# Building a nanobody against a Ruminococcus transcriptional regulator

Our target is a transcriptional regulator from Ruminococcus, and our binder is a nanobody of 113 residues, numbered straight along the chain.

Target sequence: MVRLKELNPEPIRQCTIIKQKGRCSPVEVESLEVEWIAVLDRFNKLNARYKVEGLPRPEFMLLHLIAKSPSGAVKISELAAALEVTTPAVSKLLKSLEEKCAVSRVSDITDRRITYITMTKAGRQLYDRALQARRRIGLSVMERIGEQAYKQLFEQMQILYQAFEDALTDQDSDI

Starting nanobody: DVQLQASGGGSVQAGGSLRLSCVASQNIDEFYWMGWYRQVPGSQRERVALIAGTSTNYAGSVEGRFTISRDNAKNSIYLQMNNLKPEDSAVYYCRAKSFWDYWGQGTQVTVSS

Backbone model:
Amino acid sequence: MVRLKELNPEPIRQCTIIKQKGRCSPVEVESLEVEWIAVLDRFNKLNARYKVEGLPRPEFMLLHLIAKSPSGAVKISELAAALEVTTPAVSKLLKSLEEKCAVSRVSDITDRRITYITMTKAGRQLYDRALQARRRIGLSVMERIGEQAYKQLFEQMQILYQAFEDALTDQDSDI
Amino acid sequence: DVQLQASGGGSVQAGGSLRLSCVASQNIDEFYWMGWYRQVPGSQRERVALIAGTSTNYAGSVEGRFTISRDNAKNSIYLQMNNLKPEDSAVYYCRAKSFWDYWGQGTQVTVSS
């Protein structure tokens, strides 16, 4: 019958696909994946270490979404969807922003179970300073690597993100 | 608010061609990217083609047969679909991405054998 060894398949990096449309070796695939993860991790650590105007990137992004909304008032569920995080994660960011006096909660007049988030005057000032500082950093980066290279990198990163999203969505998510 | 108006769907025989259009209510340079997705009943929406600036990307099943393009002056993207197959039958959706995610209403494409 089936031996215990035969029930424990080799890791995905065992490559029966080496010889098809291109070269695929366990070393090449594993190396690219690790290098990609390492680059993303370094960028995450860089962003965590350098808070622009004392405002962490997730808090800045949340304020930016409110600023770009048509009404200036956004539901927590809409913020969670746009940030691609859970509503508890948004609530944690909101608590931090409330401690900075940057946002307020406003109940819907017709349904008090609906809560909107708005930016305060202090929040607008903080956001404007952080936005200006981030624009100066962005211009400095673009000057260092060249405008054409910067724009092409942005375009390729958008395509790469969608390729990752498609690959992850194609996997069954059992939980 | 951003509006995406998709059009150009219809019925064709296998081997035929169609051209889809999507007109945005704002300057399409303001989006990070735009694209076309399709959905067959009972399935998830799948990416067909994306365009970000001058860069394009296609699903393997349509590469070589479909071409995405943009016209900034008309605030539009297009999908030229050649050598259509019955498996291309679906509702085709236009999508635009900035900080917010925008979808058009969809246009039906039906390819008969």

No laboratory has measured any affinity here: the structures, and every verdict on binding, are computed predictions.

## Y32R with G53F

The first mutant carried two substitutions, Y32R in CDR1 and G53F in CDR2. Predicted affinity: a decline from the best design so far, which was still the starting nanobody. So neither change was kept. Tyr32 gave way to a longer, positively charged side chain, and Gly53, which has no side chain, gained a bulky aromatic ring. The model could not place either version on the target with any confidence, so the contacts don't explain the decline, and the two changes can't be separated.

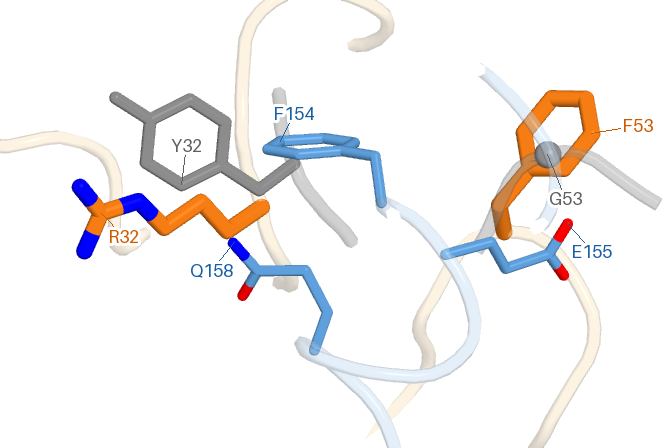
Close-up of Y32R and G53F, with the old side chains in gray, the new ones in orange and target residues Phe154, Glu155 and Gln158 in blue. The close-ups each come from a single predicted structure, whose polar contacts are dashed; the text follows the consensus of the predictions, so the two can differ.

## R95H

Next we moved to CDR3 and the single substitution R95H. With His95 introduced, what we saw was looser predicted binding, and Arg95 stayed. The swap replaced a long side chain that is firmly positive with a shorter ring that is mostly neutral at physiological pH. It is tempting to say that the charge mattered, but there was no trustworthy pose before or after. We have a direction here and no structural reason for it.

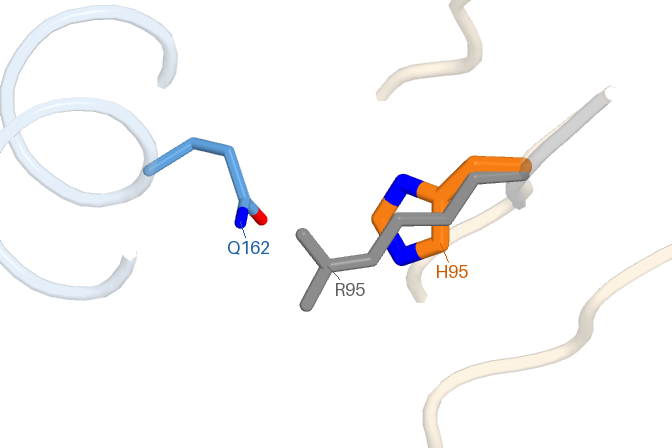
Close-up of R95H, with the old binder laid onto the new pose and target residue Gln162 drawn.

## Y32I with G53R

Then we went back to the first pair of positions with different residues, Y32I and G53R. In this mutant the binder's predicted hold on the target was weaker, and the best design so far was again unchanged. This time the aliphatic side chain was at 32 and the positive charge at 53, roughly the reverse of the first mutant. Once more no reliable pose came out, so we can't say which substitution did the harm, or how.

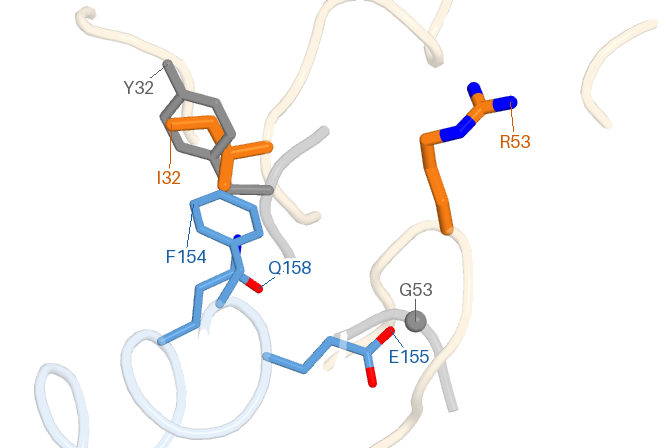
Close-up of Y32I and G53R, with target residues Phe154, Glu155 and Gln158 drawn.

## N57Y

The fourth mutant had one substitution in CDR2, N57Y. Swapping in tyrosine left us with a far stronger predicted binder, and N57Y was carried forward. Asn57 had come with no dependable pose. Tyr57 had clear neighbors, all on the target's helices: it packed against Ile159, Gln162 and Ala163, and it hydrogen-bonded to Asp166, which it also touched. A plausible reading is that tyrosine suits this mixed surface because its ring can cover the nonpolar part while its hydroxyl meets the acid.

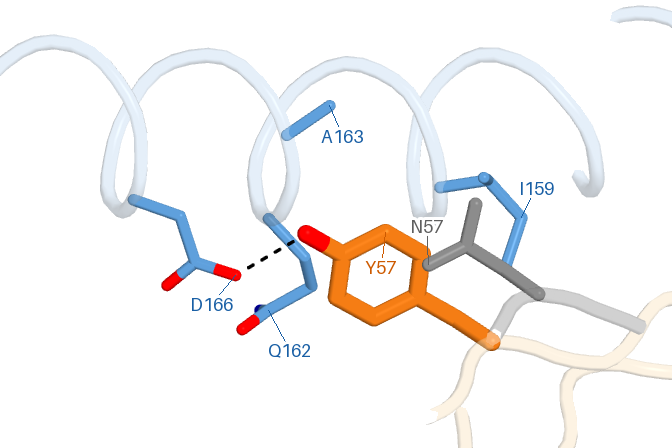
Close-up of N57Y, with target residues Ile159, Gln162, Ala163 and Asp166 drawn.

## Y57E

With tyrosine now in place, we tested the same position again with Y57E. Predicted affinity: a decline from the best design so far, so Tyr57 stayed. Glu57 kept only the packing on the target's Ile159. The contacts with Gln162 and Ala163 went, and so did the hydrogen bond to Asp166. Glutamate also brought a negative charge close to that aspartate, which is negative itself, and the likely reason for the decline is that the two repel each other.

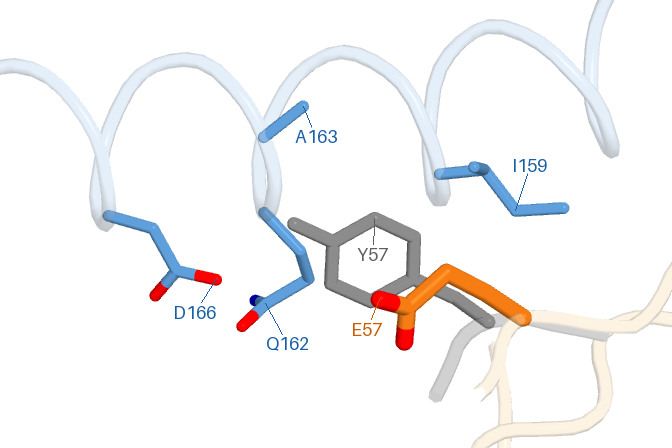
Close-up of Y57E, with target residues Ile159, Gln162, Ala163 and Asp166 drawn.

## Y32L with G53S

Now that we had a pose to look at, we returned to 32 and 53 with Y32L and G53S. Introducing this pair gave looser predicted binding, and neither substitution was kept. Tyr32 had been packing on the target's Phe154, whereas Leu32 only grazed Phe154 and Gln158. At 53, the change looked like a gain on paper: glycine had made slight contact with Glu155, and Ser53 hydrogen-bonded to it. Perhaps the thinner contact at Phe154 outweighed that bond, but the two changes came together, so this stays a guess.

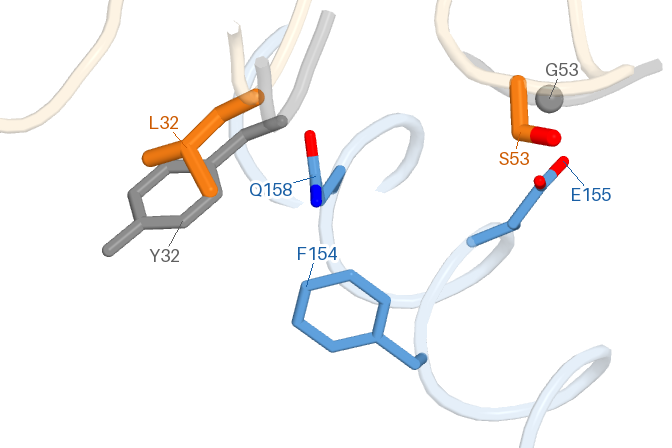
Close-up of Y32L and G53S, with target residues Phe154, Glu155 and Gln158 drawn.

## S55F

Another CDR2 position came next, with S55F. In this mutant the binder's predicted hold on the target was about the same, and the best design so far kept its serine. Ser55 had hydrogen-bonded to the target's Gln156 and packed on Ile159. Phe55 lost both and lay against Glu155 and Gln156 instead. Further off, the binder's Trp100 lost its hydrogen bond to the backbone of Leu65 and its packing on Val74. From those losses you would expect a decline, and the contacts don't tell us why none was predicted.

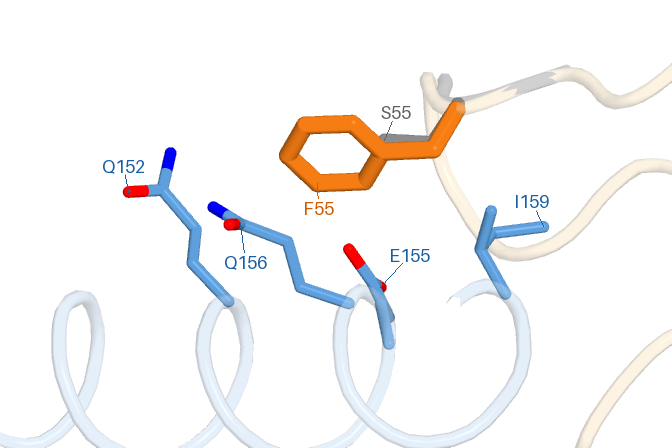
Close-up of S55F, with the old binder laid onto the new pose and target residues Gln152, Glu155, Gln156 and Ile159 drawn.

## L50V

The next substitution was a small one, L50V, at the start of CDR2. Swapping in valine left a stronger predicted binder, and L50V joined N57Y in the best design so far. Leu50 had packed on the target's Gln162, and Val50 did the same with a slightly smaller side chain. What changed was next door, where the binder's Trp33 now packed on Gln162 as well. We can infer that trimming residue 50 made room for the tryptophan.

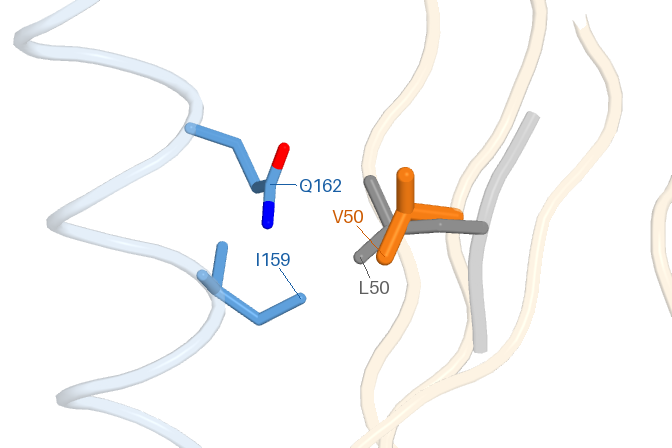
Close-up of L50V, with target residues Ile159 and Gln162 drawn.

## T56V

Still in CDR2, we tried T56V. Predicted affinity: no real departure from the best design so far, and Thr56 was retained. Threonine and valine are nearly the same size and shape, and the main difference is that valine has a methyl group where threonine has its hydroxyl. Both only brushed the target's Ile159. With so little contact at stake, it makes sense that losing the hydroxyl hardly registered.

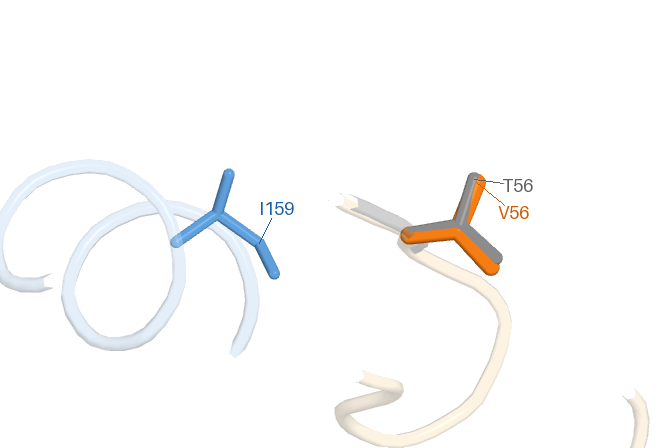
Close-up of T56V, with target residue Ile159 drawn.

## Y32F with F99V

This mutant paired Y32F in CDR1 with F99V in CDR3. Introducing the two together gave tighter predicted binding, and both were carried forward. Phe32 packed on the target's Phe154 just as Tyr32 had, so the aromatic contact survived without the hydroxyl. At 99, phenylalanine had packed on Met61, His64 and Leu65. The smaller valine kept His64 and Leu65, gave up Met61 and picked up Lys68. Either change, or both, may be behind the gain, as neither was tested alone.

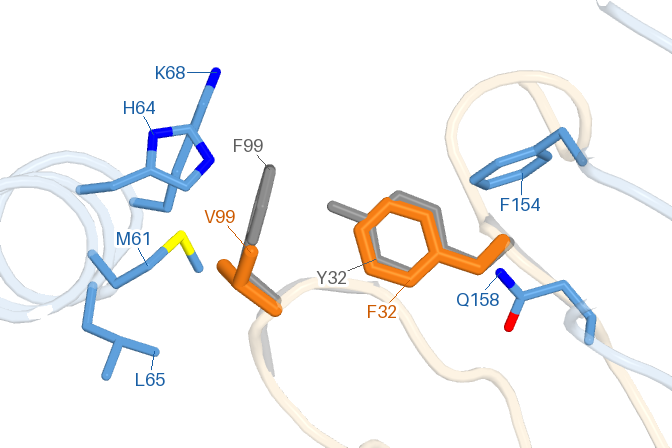
Close-up of Y32F and F99V, with target residues Met61, His64, Leu65, Lys68, Phe154 and Gln158 drawn.

## A52R with S55Y

Two CDR2 positions changed at once here, with A52R and S55Y. In this mutant the binder's predicted hold on the target was far weaker, and both substitutions were dropped. Ala52 had packed on the target's Glu155 and Gln158. Ser55 had hydrogen-bonded to Glu155 and Gln156 and packed on Ile159. With arginine and tyrosine in their places, the model no longer gave a pose we could rely on. Two large side chains may simply have been too much for a close-fitting stretch, but we can't say which mattered more.

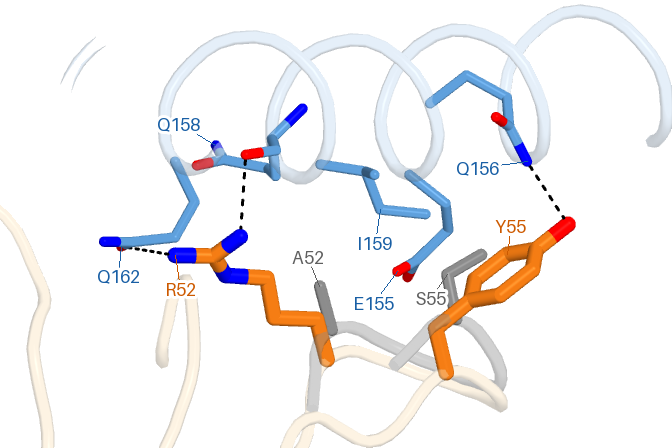
Close-up of A52R and S55Y, with target residues Glu155, Gln156, Gln158, Ile159 and Gln162 drawn.

## G53S with Y57L

Next, G53S returned, this time alongside Y57L. Swapping in this pair left a far weaker predicted binder, so Gly53 and Tyr57 stayed. Leu57 held on to the target's Gln162 but lost Ile159, Ala163 and Asp166, including the hydrogen bond. There were gains elsewhere: the backbones of Ser53 and Ser55 each hydrogen-bonded to Glu155, Ser55 packed on it too, and Phe32 reached Gln158, though Ala52 let go of Gln158. Leucine has no polar group to offer Asp166, which may be part of the story, but the pair leaves the blame shared.

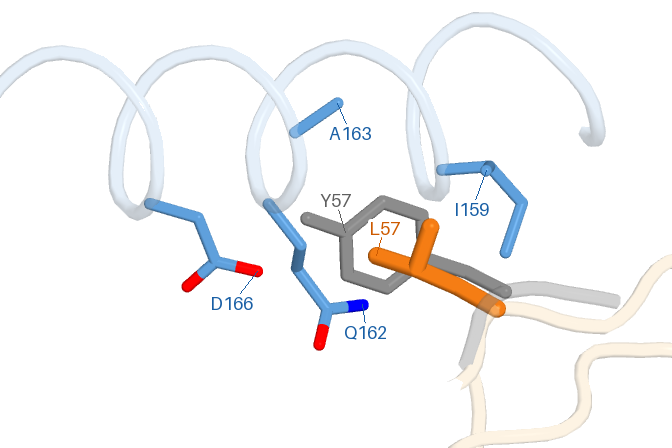
Close-up of Y57L, with target residues Ile159, Gln162, Ala163 and Asp166 drawn.

## Y57N

Then came Y57N by itself, which put the starting residue back into the improved design. Predicted affinity: a steep decline from the best design so far, and Tyr57 was kept. Asn57 packed only on the target's Ile159. Gln162, Ala163 and Asp166 were all lost, along with the hydrogen bond. Two other binder residues let go as well, Asp1 from Pro70 and Ser55 from Ile159. Asparagine is polar, but it is small and has no ring, so it probably can't cover the surface that tyrosine did.

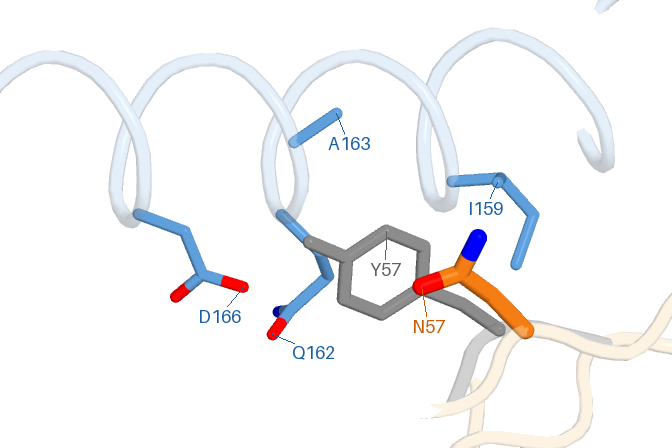
Close-up of Y57N, with target residues Ile159, Gln162, Ala163 and Asp166 drawn.

## W100R

We moved over to CDR3 for W100R. With arginine introduced, what we saw was far looser predicted binding, and Trp100 stayed. The tryptophan had hydrogen-bonded to the backbone of the target's Leu65 and packed on Leu65, Lys68, Ser69, Val74, Glu78 and Ala82. Arg100 made only faint contact with Leu65, Lys68, Ser69 and Pro70, and nearby Val99 lost Lys68. The likely cause is the loss of a broad aromatic surface that a slim, charged chain can't replace.

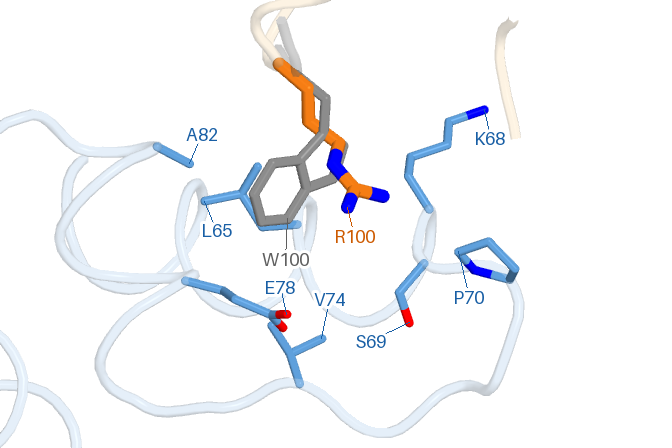
Close-up of W100R, with target residues Leu65, Lys68, Ser69, Pro70, Val74, Glu78 and Ala82 drawn.

## F32Q with T56L

This pair put F32Q in CDR1 and T56L in CDR2. In this mutant the binder's predicted hold on the target was about the same, and the best design so far kept Phe32 and Thr56. Gln32 still packed on the target's Phe154, though it is polar and has no ring. Leu56, like threonine before it, only skimmed Ile159. Since both sites kept their contacts, a steady result is reasonable, although two small effects could also have cancelled.

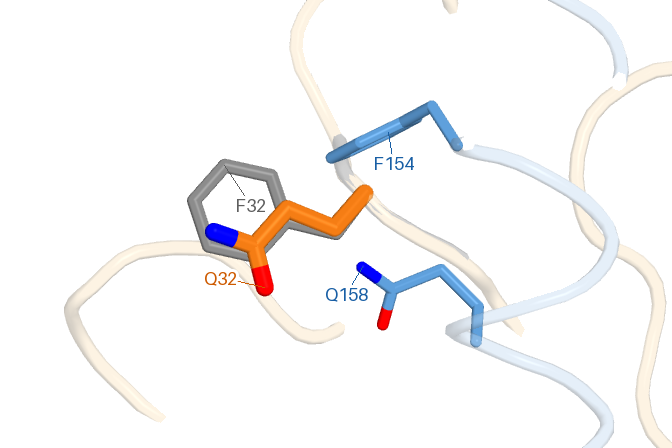
Close-up of F32Q, with target residues Phe154 and Gln158 drawn.

## G53L

At last position 53 was changed alone, with G53L. Swapping in leucine left a weaker predicted binder, and the glycine was kept. Leu53 touched the target's Glu155 as lightly as Gly53 had, so the larger side chain earned nothing there, perhaps because a greasy group has little to offer a charged one. Around it, Ser55 gained packing and a backbone hydrogen bond on Glu155, while Ala52 lost its packing on Gln158.

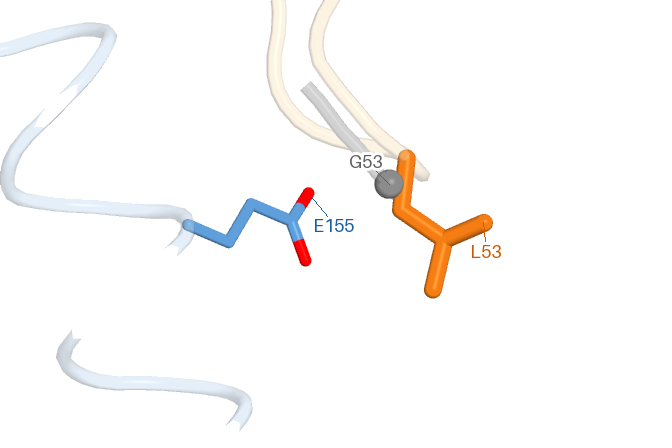
Close-up of G53L, with target residue Glu155 drawn.

## T54R

The last mutant was T54R, again in CDR2. Predicted affinity: about level with the best design so far, so Thr54 was retained. Residue 54 meets the target's Glu155 through its backbone, and that hydrogen bond was there with either side chain, which may be why the swap mattered so little. You might have hoped for a salt bridge between Arg54 and Glu155, but none appeared, and Ser55 lost its own hydrogen bond to that glutamate.

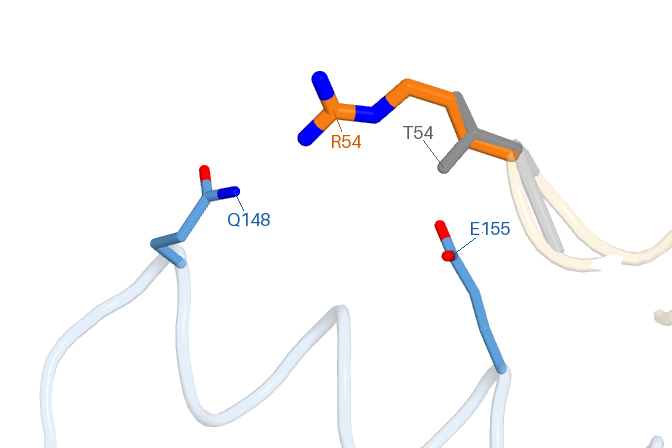
Close-up of T54R, with target residues Gln148 and Glu155 drawn.

## The best design

The best design overall was the one that came out of the Y32F and F99V mutant. It differs from the starting nanobody by Y32F, L50V, N57Y and F99V, and it is predicted to bind far better, with a confident modelled interface.

Final nanobody: DVQLQASGGGSVQAGGSLRLSCVASQNIDEFFWMGWYRQVPGSQRERVAVIAGTSTYYAGSVEGRFTISRDNAKNSIYLQMNNLKPEDSAVYYCRAKSVWDYWGQGTQVTVSS

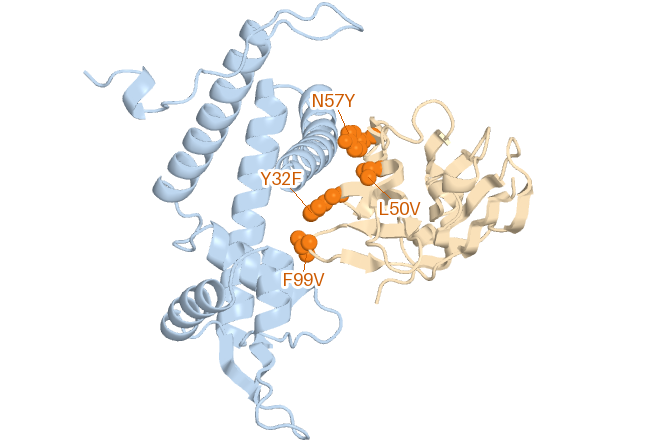
The whole final complex, with the target in pale blue, the binder in pale orange and the side chains that differ from the start as orange spheres.

## What this target wants from a binder

The predictions favor a binder with two aromatic anchors. At 57 they favor tyrosine, which covers Ile159, Gln162 and Ala163 and hydrogen-bonds to Asp166. Glutamate and asparagine each did worse there alone, and leucine did worse alongside G53S. At 100 they favor tryptophan, set among Leu65, Lys68, Val74 and their neighbors. Arginine was the only replacement tried.

Around those anchors, modest side chains did well. Valine at 50 beat leucine, and valine at 99 came in with a winning pair. Glycine looks best at 53: leucine alone was worse, and every pair that changed this residue also declined. Position 32 rests on Phe154 and is more forgiving, since phenylalanine and glutamine both served, the latter tested with T56L. Positions 54 and 56 also tolerated change.

Keep Ala52 and Ser55 by default, but hold that loosely. Changing both was predicted to be very costly, yet S55F alone, in an earlier background, made little difference.

Above all, avoid negative charge facing Asp166. Arg47 in the framework is modelled in salt bridges with Glu165 and Asp166, and Trp33 packs on Gln158 and Gln162. Neither was ever varied, so their contacts argue for keeping them, but no mutant has tested that.